# Nanobody mutations against a DUF6096 family protein

The target is a DUF6096 family protein from an uncultured Cellulosilyticum sp., possibly a single domain of it.

Target sequence: MLYRTLTIGGKDYKLRLTTKHTVELEKKLGGNPVNGLMNMRNGALPSATYVSTCLHACLQPLNKNISMDKVYDLMDQAAEEGKGTLELIDVLSDVFQDCGLIPKDDPNEDAEEEEDGEEGNQEAE

Starting nanobody, numbered sequentially along the chain: QVQLQESGGGLVQAGGSLRLSCAASGSITSSTLAGWYRQAPGKQREFVAISHRNIIFYAGSVKGRFTISRDNAKNTVYLQMNSLEPEDTAVYYCNVIINYERYWGQGTQVTVSA

Here is the predicted structure of the unmutated complex.
Amino acid sequence: MLYRTLTIGGKDYKLRLTTKHTVELEKKLGGNPVNGLMNMRNGALPSATYVSTCLHACLQPLNKNISMDKVYDLMDQAAEEGKGTLELIDVLSDVFQDCGLIPKDDPNEDAEEEEDGEEGNQEAE
Amino acid sequence: QVQLQESGGGLVQAGGSLRLSCAASGSITSSTLAGWYRQAPGKQREFVAISHRNIIFYAGSVKGRFTISRDNAKNTVYLQMNSLEPEDTAVYYCNVIINYERYWGQGTQVTVSA
Repeated sequence: MLYRTLTIGGKDYKLRLTTKHTVELEKKLGGNPVNGLMNMRNGALPSATYVSTCLHACLQPLNKNISMDKVYDLMDQAAEEGKGTLELIDVLSDVFQDCGLIPKDDPNEDAEEEEDGEEGNQEAE
Repeated sequence: QVQLQESGGGLVQAGGSLRLSCAASGSITSSTLAGWYRQAPGKQREFVAISHRNIIFYAGSVKGRFTISRDNAKNTVYLQMNSLEPEDTAVYYCNVIINYERYWGQGTQVTVSA
């Protein structure tokens, strides 16, 4: 089962986006989740509303009954550990790539992550 | 405290290509938001391209012709510019956000002759 891991407070949270939760996320955001990052064109950082909504959706498939309030708490803990908005978007973009919202090929980066490897086995840890 | 140095600009005929480089004195990671902006004489600075890990946006006027890329091991961001048009003439600026601080380069001139 393909998933990404986000470690907060010493606990590992498994992130995956299923078709059901992708559709629900798109409805909440009013379109493709990648388009919700359009403010970055002006150098603006993604909003907490956007990040929390995406993170909440990615937590649903492999973690039972994660509420939005829990997501807010997790984001506060992540920030205390040096994982702000851009660091959280880092892992979310991997999830978006895994589920096909972002193309897998990155022509300018071969070594940063396992972006050019086995699709189902890039991230187990 | 991070310094950005653009290079690779110059004069080129319409239809030609240039590759811009932006070397950072600090570390660039996948979490670094990196981008290119440009300012033509008498106009406001405008967005050209940005990159953050797997997320890339282009201005509509350059989509399909320009490609942003990066080499994090070399702390460098690139802009490959193909099929250049006179309307692409501008000073091109690199921009990065590192540790939630925004840094700009001094710019490199690109001039596209008809």

All structures and binding effects described here were computed, not measured.

## Ile50Thr

The Ile50Thr mutant was predicted to bind more strongly than the starting nanobody and became the incumbent. In CDR2, isoleucine had rested against the target's Met40 and Arg41, whereas threonine kept only Arg41. The nanobody shifted, its Leu33 reaching the target's Gly43 and its Arg53 losing packing against the target's Asp94. The smaller side chain may have allowed better seating, though the contacts offered no clear explanation.

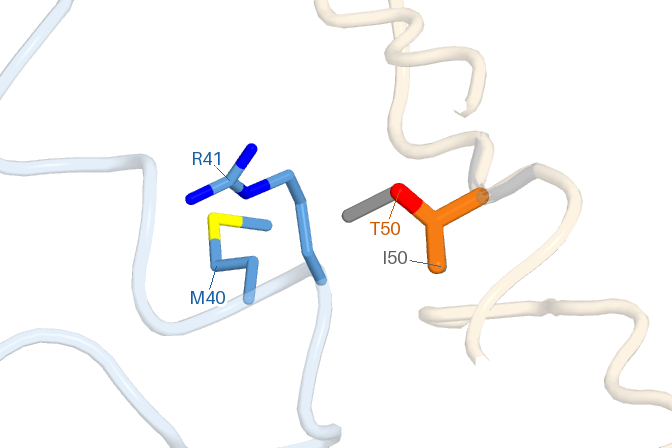
Ile50Thr beside target Met40 and Arg41, with the old binder overlaid on the new pose (old side chain gray, new orange, target residues blue). Throughout, dashed lines are the polar contacts of just the one model drawn; the text follows the consensus of the predictions, so the two can differ.

## His52Phe

His52Phe probably impaired binding severely. This CDR2 histidine had nestled against the target's Met40, Leu86, Ile89 and Asp90 and hydrogen-bonded to the Leu86 backbone. Phenylalanine kept the three hydrophobic neighbours but lost the bond and the Asp90 contact. The pose moved, and despite new contacts elsewhere, the binder's Ser30 and Ser31 lost interactions. The site apparently needed a ring that could also hydrogen-bond.

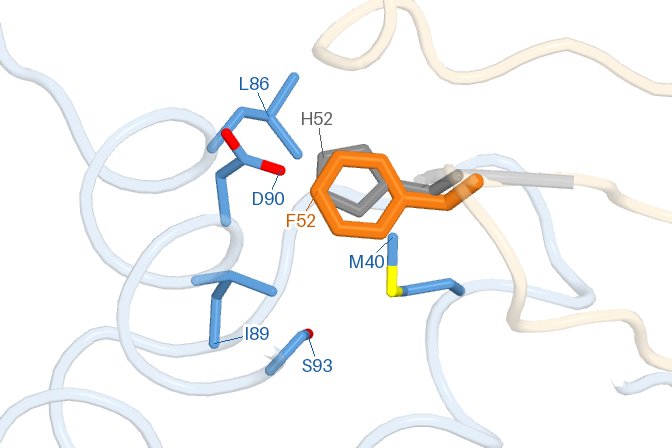
His52Phe with target Met40, Leu86, Ile89 and Asp90.

## Ser31Arg

The computed effect of Ser31Arg on binding, judged against the incumbent, was a large reduction. The CDR1 serine had sat against the target's Leu86 and Glu87 while hydrogen-bonding to Asp90. Arginine might seem a natural partner for those acids, but the mutant could not be placed reliably, perhaps because the space suited only a short side chain.

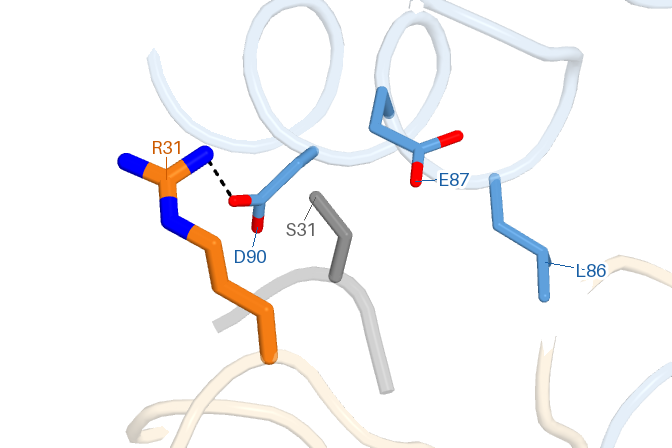
Ser31Arg with target Leu86, Glu87 and Asp90.

## Asn54Glu

With Asn54Glu, recognition of the target was expected to deteriorate sharply. The CDR2 asparagine had touched the target's Ser93 and Gln97 and hydrogen-bonded to Asp94 and Gln97. No dependable binding mode emerged for glutamate, which cannot ordinarily donate hydrogen bonds and would bring negative charge close to Asp94.

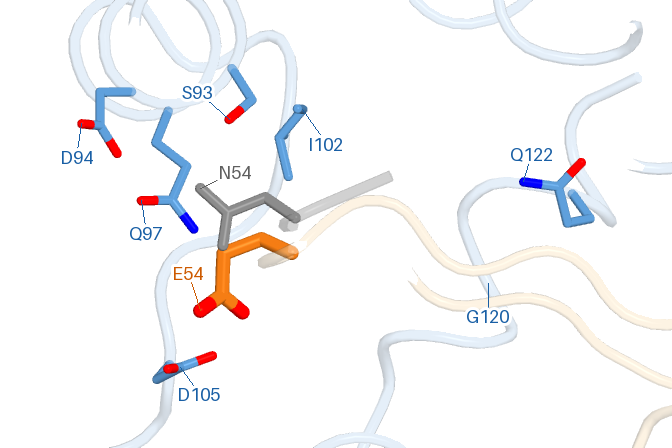
Asn54Glu with target Ser93, Asp94 and Gln97.

## Tyr100Arg

In the model, the Tyr100Arg mutant seemed to bind far less strongly than the incumbent. The CDR3 tyrosine had lain against the target's Leu45, Gly84 and Leu86, hydrogen-bonding to Glu87 and to the backbone of Thr85 and Leu86. With arginine the pose was uncertain. A flexible, charged chain presumably could not reproduce that combination of flat surface and precisely placed bonds.

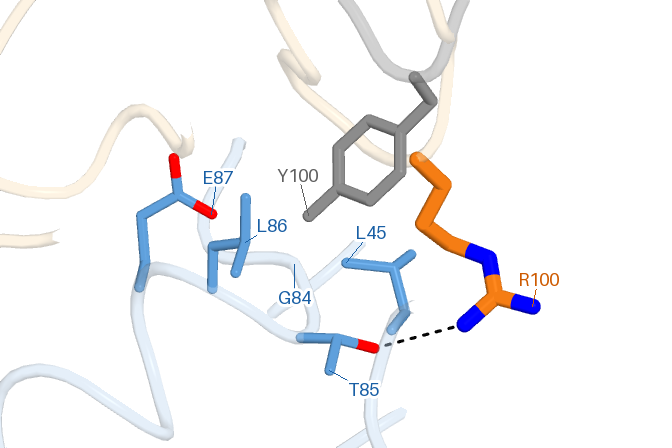
Tyr100Arg with target Leu45, Gly84, Thr85, Leu86 and Glu87.

## Leu33Pro

Leu33Pro was predicted to impair binding greatly. The CDR1 leucine had covered the target's Met40 and Gly43, and the mutant yielded no trustworthy complex. Proline has less reach and constrains the backbone, so it may have spoiled both the fit and the loop's shape.

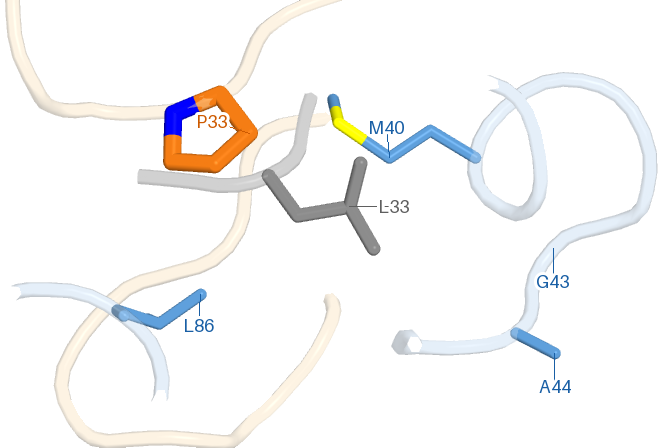
Leu33Pro with target Met40, Gly43, Ala44 and Leu86.

## Ile56Tyr

Judged against the incumbent, the modelled effect of Ile56Tyr was a reduction in binding. This CDR2 isoleucine had no consistent target contact. Tyrosine reached Asp106 in the target's acidic tail, and in the shifted pose the binder's Arg53 regained packing against the target's Asp94. These added contacts did not explain the loss.

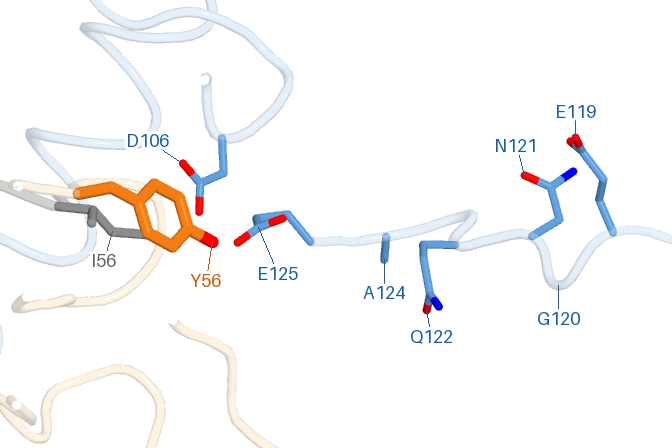
Ile56Tyr with target Asp106 and tail residues including Gly120 and Asn121.

## Asn54Thr

Target recognition was expected to deteriorate with Asn54Thr. The pose shifted, and threonine only grazed the target's Ser93 and Gln97, without asparagine's hydrogen bonds to Asp94 and Gln97. Being polar was apparently not enough, and the amide's reach and geometry seemed to matter.

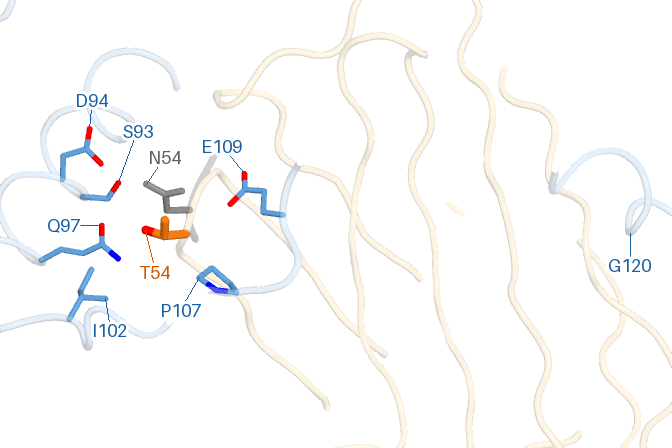
Asn54Thr with target Ser93, Asp94 and Gln97.

## Ile56Val

The Ile56Val mutant seemed, by prediction, to bind less strongly than the incumbent. Neither side chain touched the target consistently, yet removing one carbon shifted the pose. Any role for isoleucine was probably indirect, perhaps in supporting CDR2.

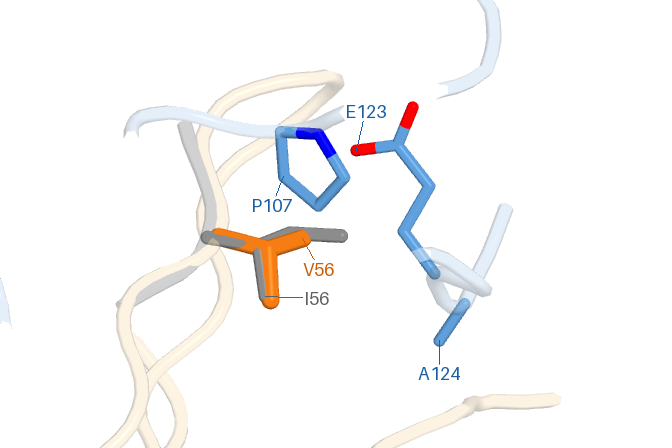
Ile56Val with target Pro107, Glu123 and Ala124, the old binder overlaid on the new pose.

## Arg102Gly

Arg102Gly was computed to impair binding severely. The CDR3 arginine had leaned on the target's Gly43 and hydrogen-bonded to its backbone, whereas glycine made no lasting contact. As the nanobody moved, its His52 gained a bond to target Asp90 and its Ile97 met target Leu45, but its Asn54 lost the bond to target Asp94. Glycine may have both removed an anchor and loosened CDR3.

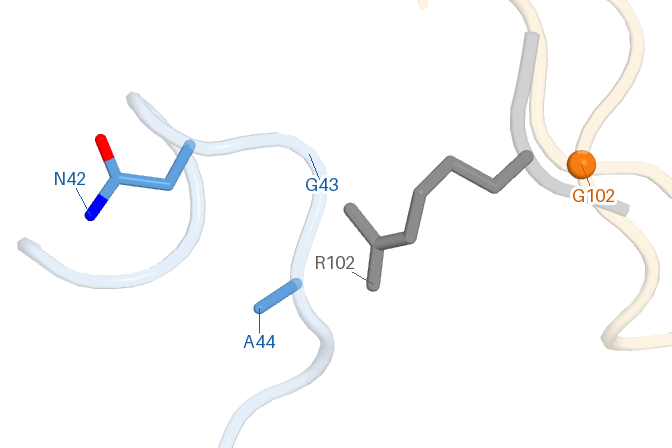
Arg102Gly with target Asn42, Gly43 and Ala44.

## Asn54Tyr

The predicted effect of Asn54Tyr was a large reduction in binding relative to the incumbent. Asparagine had fitted against the target's Ser93, Asp94 and Gln97, but tyrosine left the complex without a reliable arrangement. Like glutamate and threonine, the bulky ring probably could not replace a compact amide that both donates and accepts hydrogen bonds.

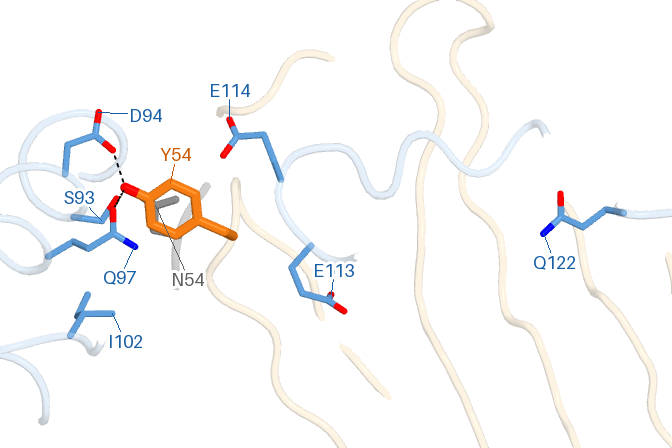
Asn54Tyr with target Ser93, Asp94 and Gln97.

## Tyr100Phe

With Tyr100Phe, modelled recognition of the target deteriorated sharply, and no convincing pose was found. The mutation removed only the hydroxyl, suggesting that it was central to tyrosine's hydrogen bonding around the target's Thr85, Leu86 and Glu87. Taken with the arginine mutant, this implied that neither a ring nor a hydrogen-bond donor sufficed alone.

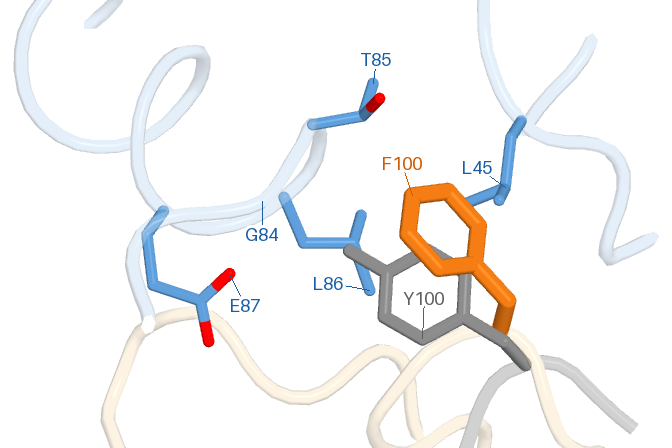
Tyr100Phe with target Leu45, Gly84, Thr85, Leu86 and Glu87.

## Ile56Ala

The Ile56Ala mutant appeared in the calculations to bind far less strongly than the incumbent. It could not be positioned with confidence, although isoleucine had no regular target contact to lose. Since tyrosine and valine had also fared worse, isoleucine's particular size and shape may have helped organize the loop.

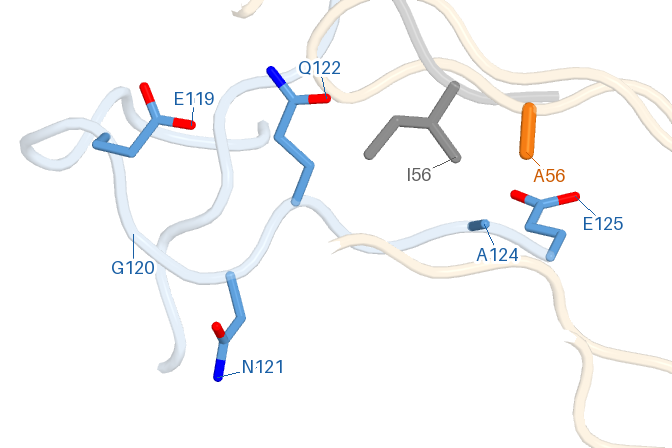
Ile56Ala with target tail residues including Glu119, Gly120 and Asn121.

## Arg53His

Arg53His probably improved binding, according to the model, and joined Ile50Thr in the incumbent. The CDR2 arginine had formed salt bridges with the target's Asp90 and Asp94 but packed against only Asp90. In an adjusted pose, histidine hydrogen-bonded to both and lay against both. A compact ring may have fitted these helical aspartates better than a long, flexible cation.

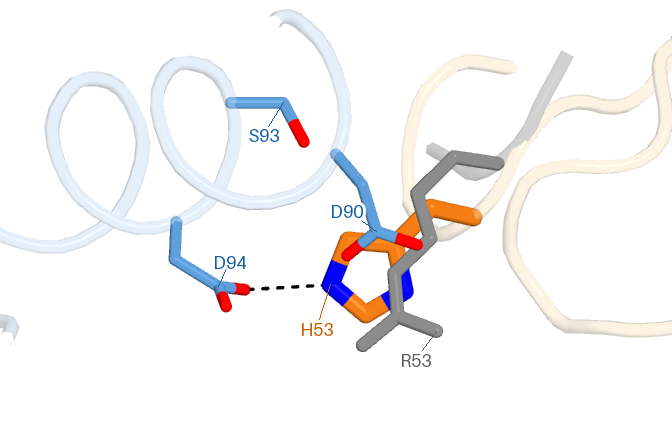
Arg53His with target Asp90, Ser93 and Asp94.

## Leu33Tyr

Against the new incumbent, the computed effect of Leu33Tyr was a large reduction in binding. Leucine now touched the target's Met40, Gly43 and Leu86. Tyrosine kept only Met40 of these, while hydrogen-bonding to the Met40 and Arg41 backbone. The pose shifted, and the binder's His52 and Arg102 gained hydrogen bonds, but its Ser31 and His52 lost packing. Extra bonds apparently did not compensate for a disturbed hydrophobic fit.

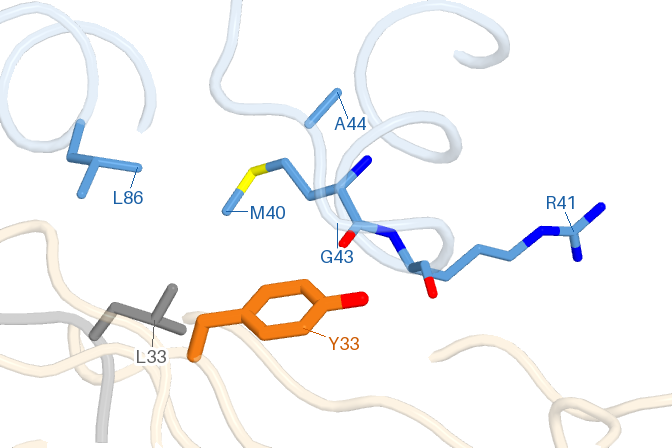
Leu33Tyr with target Met40, Arg41, Gly43 and Leu86.

## Ile56Tyr on the Ile50Thr/Arg53His background

On this background, Ile56Tyr was expected to weaken recognition of the target. Isoleucine had only brushed the target's Glu109, whereas tyrosine rested against Asn121. The nanobody moved, and its Ser31 lost a backbone hydrogen bond to target Asp90. As before, reaching the probably flexible tail brought no net benefit.

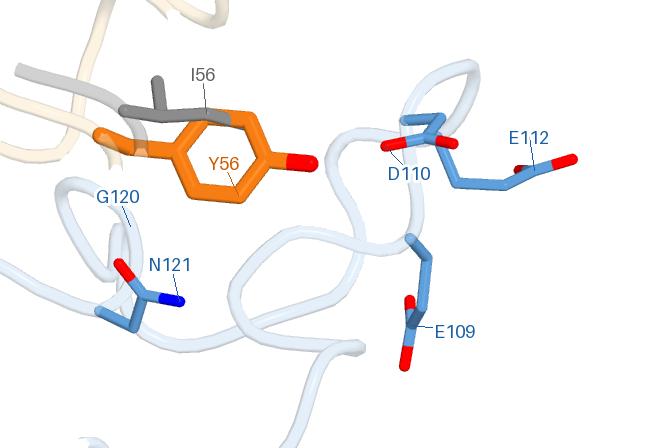
Ile56Tyr with target Glu109, Gly120 and Asn121.

## Ile97Met

The Ile97Met mutant was predicted to bind more strongly than the incumbent and replaced it. In CDR3, isoleucine had merely skimmed the target's Gly43, Leu45 and Leu86. With a shift in pose, methionine settled against both leucines. Its longer, unbranched chain plausibly reached a hydrophobic patch that isoleucine could not cover.

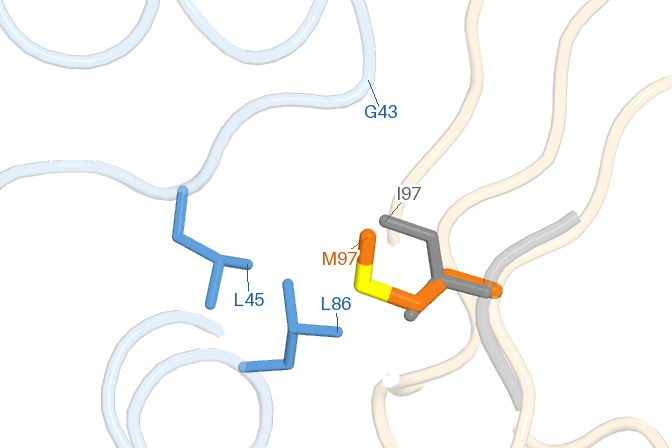
Ile97Met with target Gly43, Leu45 and Leu86.

## His53Arg

His53Arg probably impaired binding severely in the model, and the incumbent stayed. Arginine exchanged histidine's hydrogen bonds to the target's Asp90 and Asp94 for salt bridges and still lay against both, but the binder's Ser31 lost its backbone bond to Asp90. This reversal supported the inference that local fit mattered more here than full positive charge.

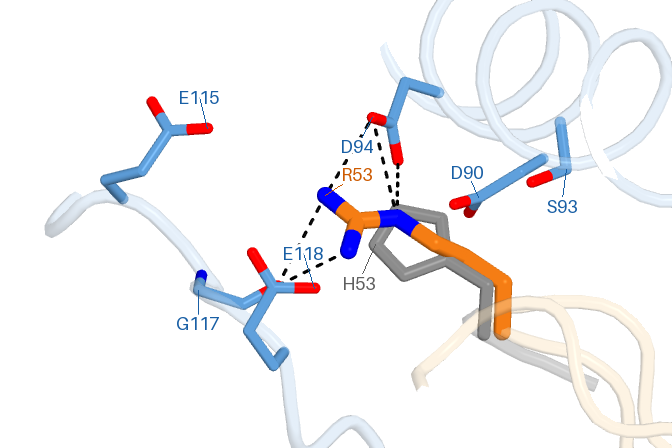
His53Arg with target Asp90, Ser93 and Asp94.

## The overall best design

The best design was Ile50Thr/Arg53His/Ile97Met, with a confidently modelled interface and much better predicted binding than the starting nanobody.

Final sequence: QVQLQESGGGLVQAGGSLRLSCAASGSITSSTLAGWYRQAPGKQREFVATSHHNIIFYAGSVKGRFTISRDNAKNTVYLQMNSLEPEDTAVYYCNVMINYERYWGQGTQVTVSA

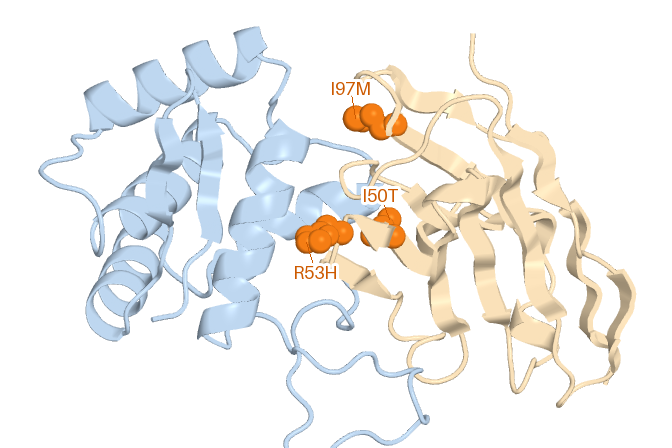
The whole final complex, with the target pale blue, the binder pale orange and side chains that differ from the start as orange spheres.

## What this target wants from a binder

Along the target's helical stretch from Leu86 to Gln97, the predictions favored compact hydrogen-bonding side chains: serine at binder position 31, histidine at 52 and 53, and asparagine at 54. Around the target's Met40, Leu45 and Leu86, they favored well-fitted hydrophobic ones, namely Leu33 and Met97, together with both the ring and the hydroxyl of Tyr100.

The binder's Thr50 was preferred to isoleucine beside target Arg41. Ile56 and Arg102 were worth keeping, although neither was among the final interface's main contacts. The binder's Ser30, Tyr37, Phe47, Ile55 and Phe57 also contributed contacts but were never varied.

The predictions argued against adding arginine simply because the surface is acidic, placing glutamate beside the target's Asp94, stripping hydrogen-bonding groups from the rings at binder positions 52 and 100, putting proline or tyrosine at 33, or reaching for the target's tail from 56.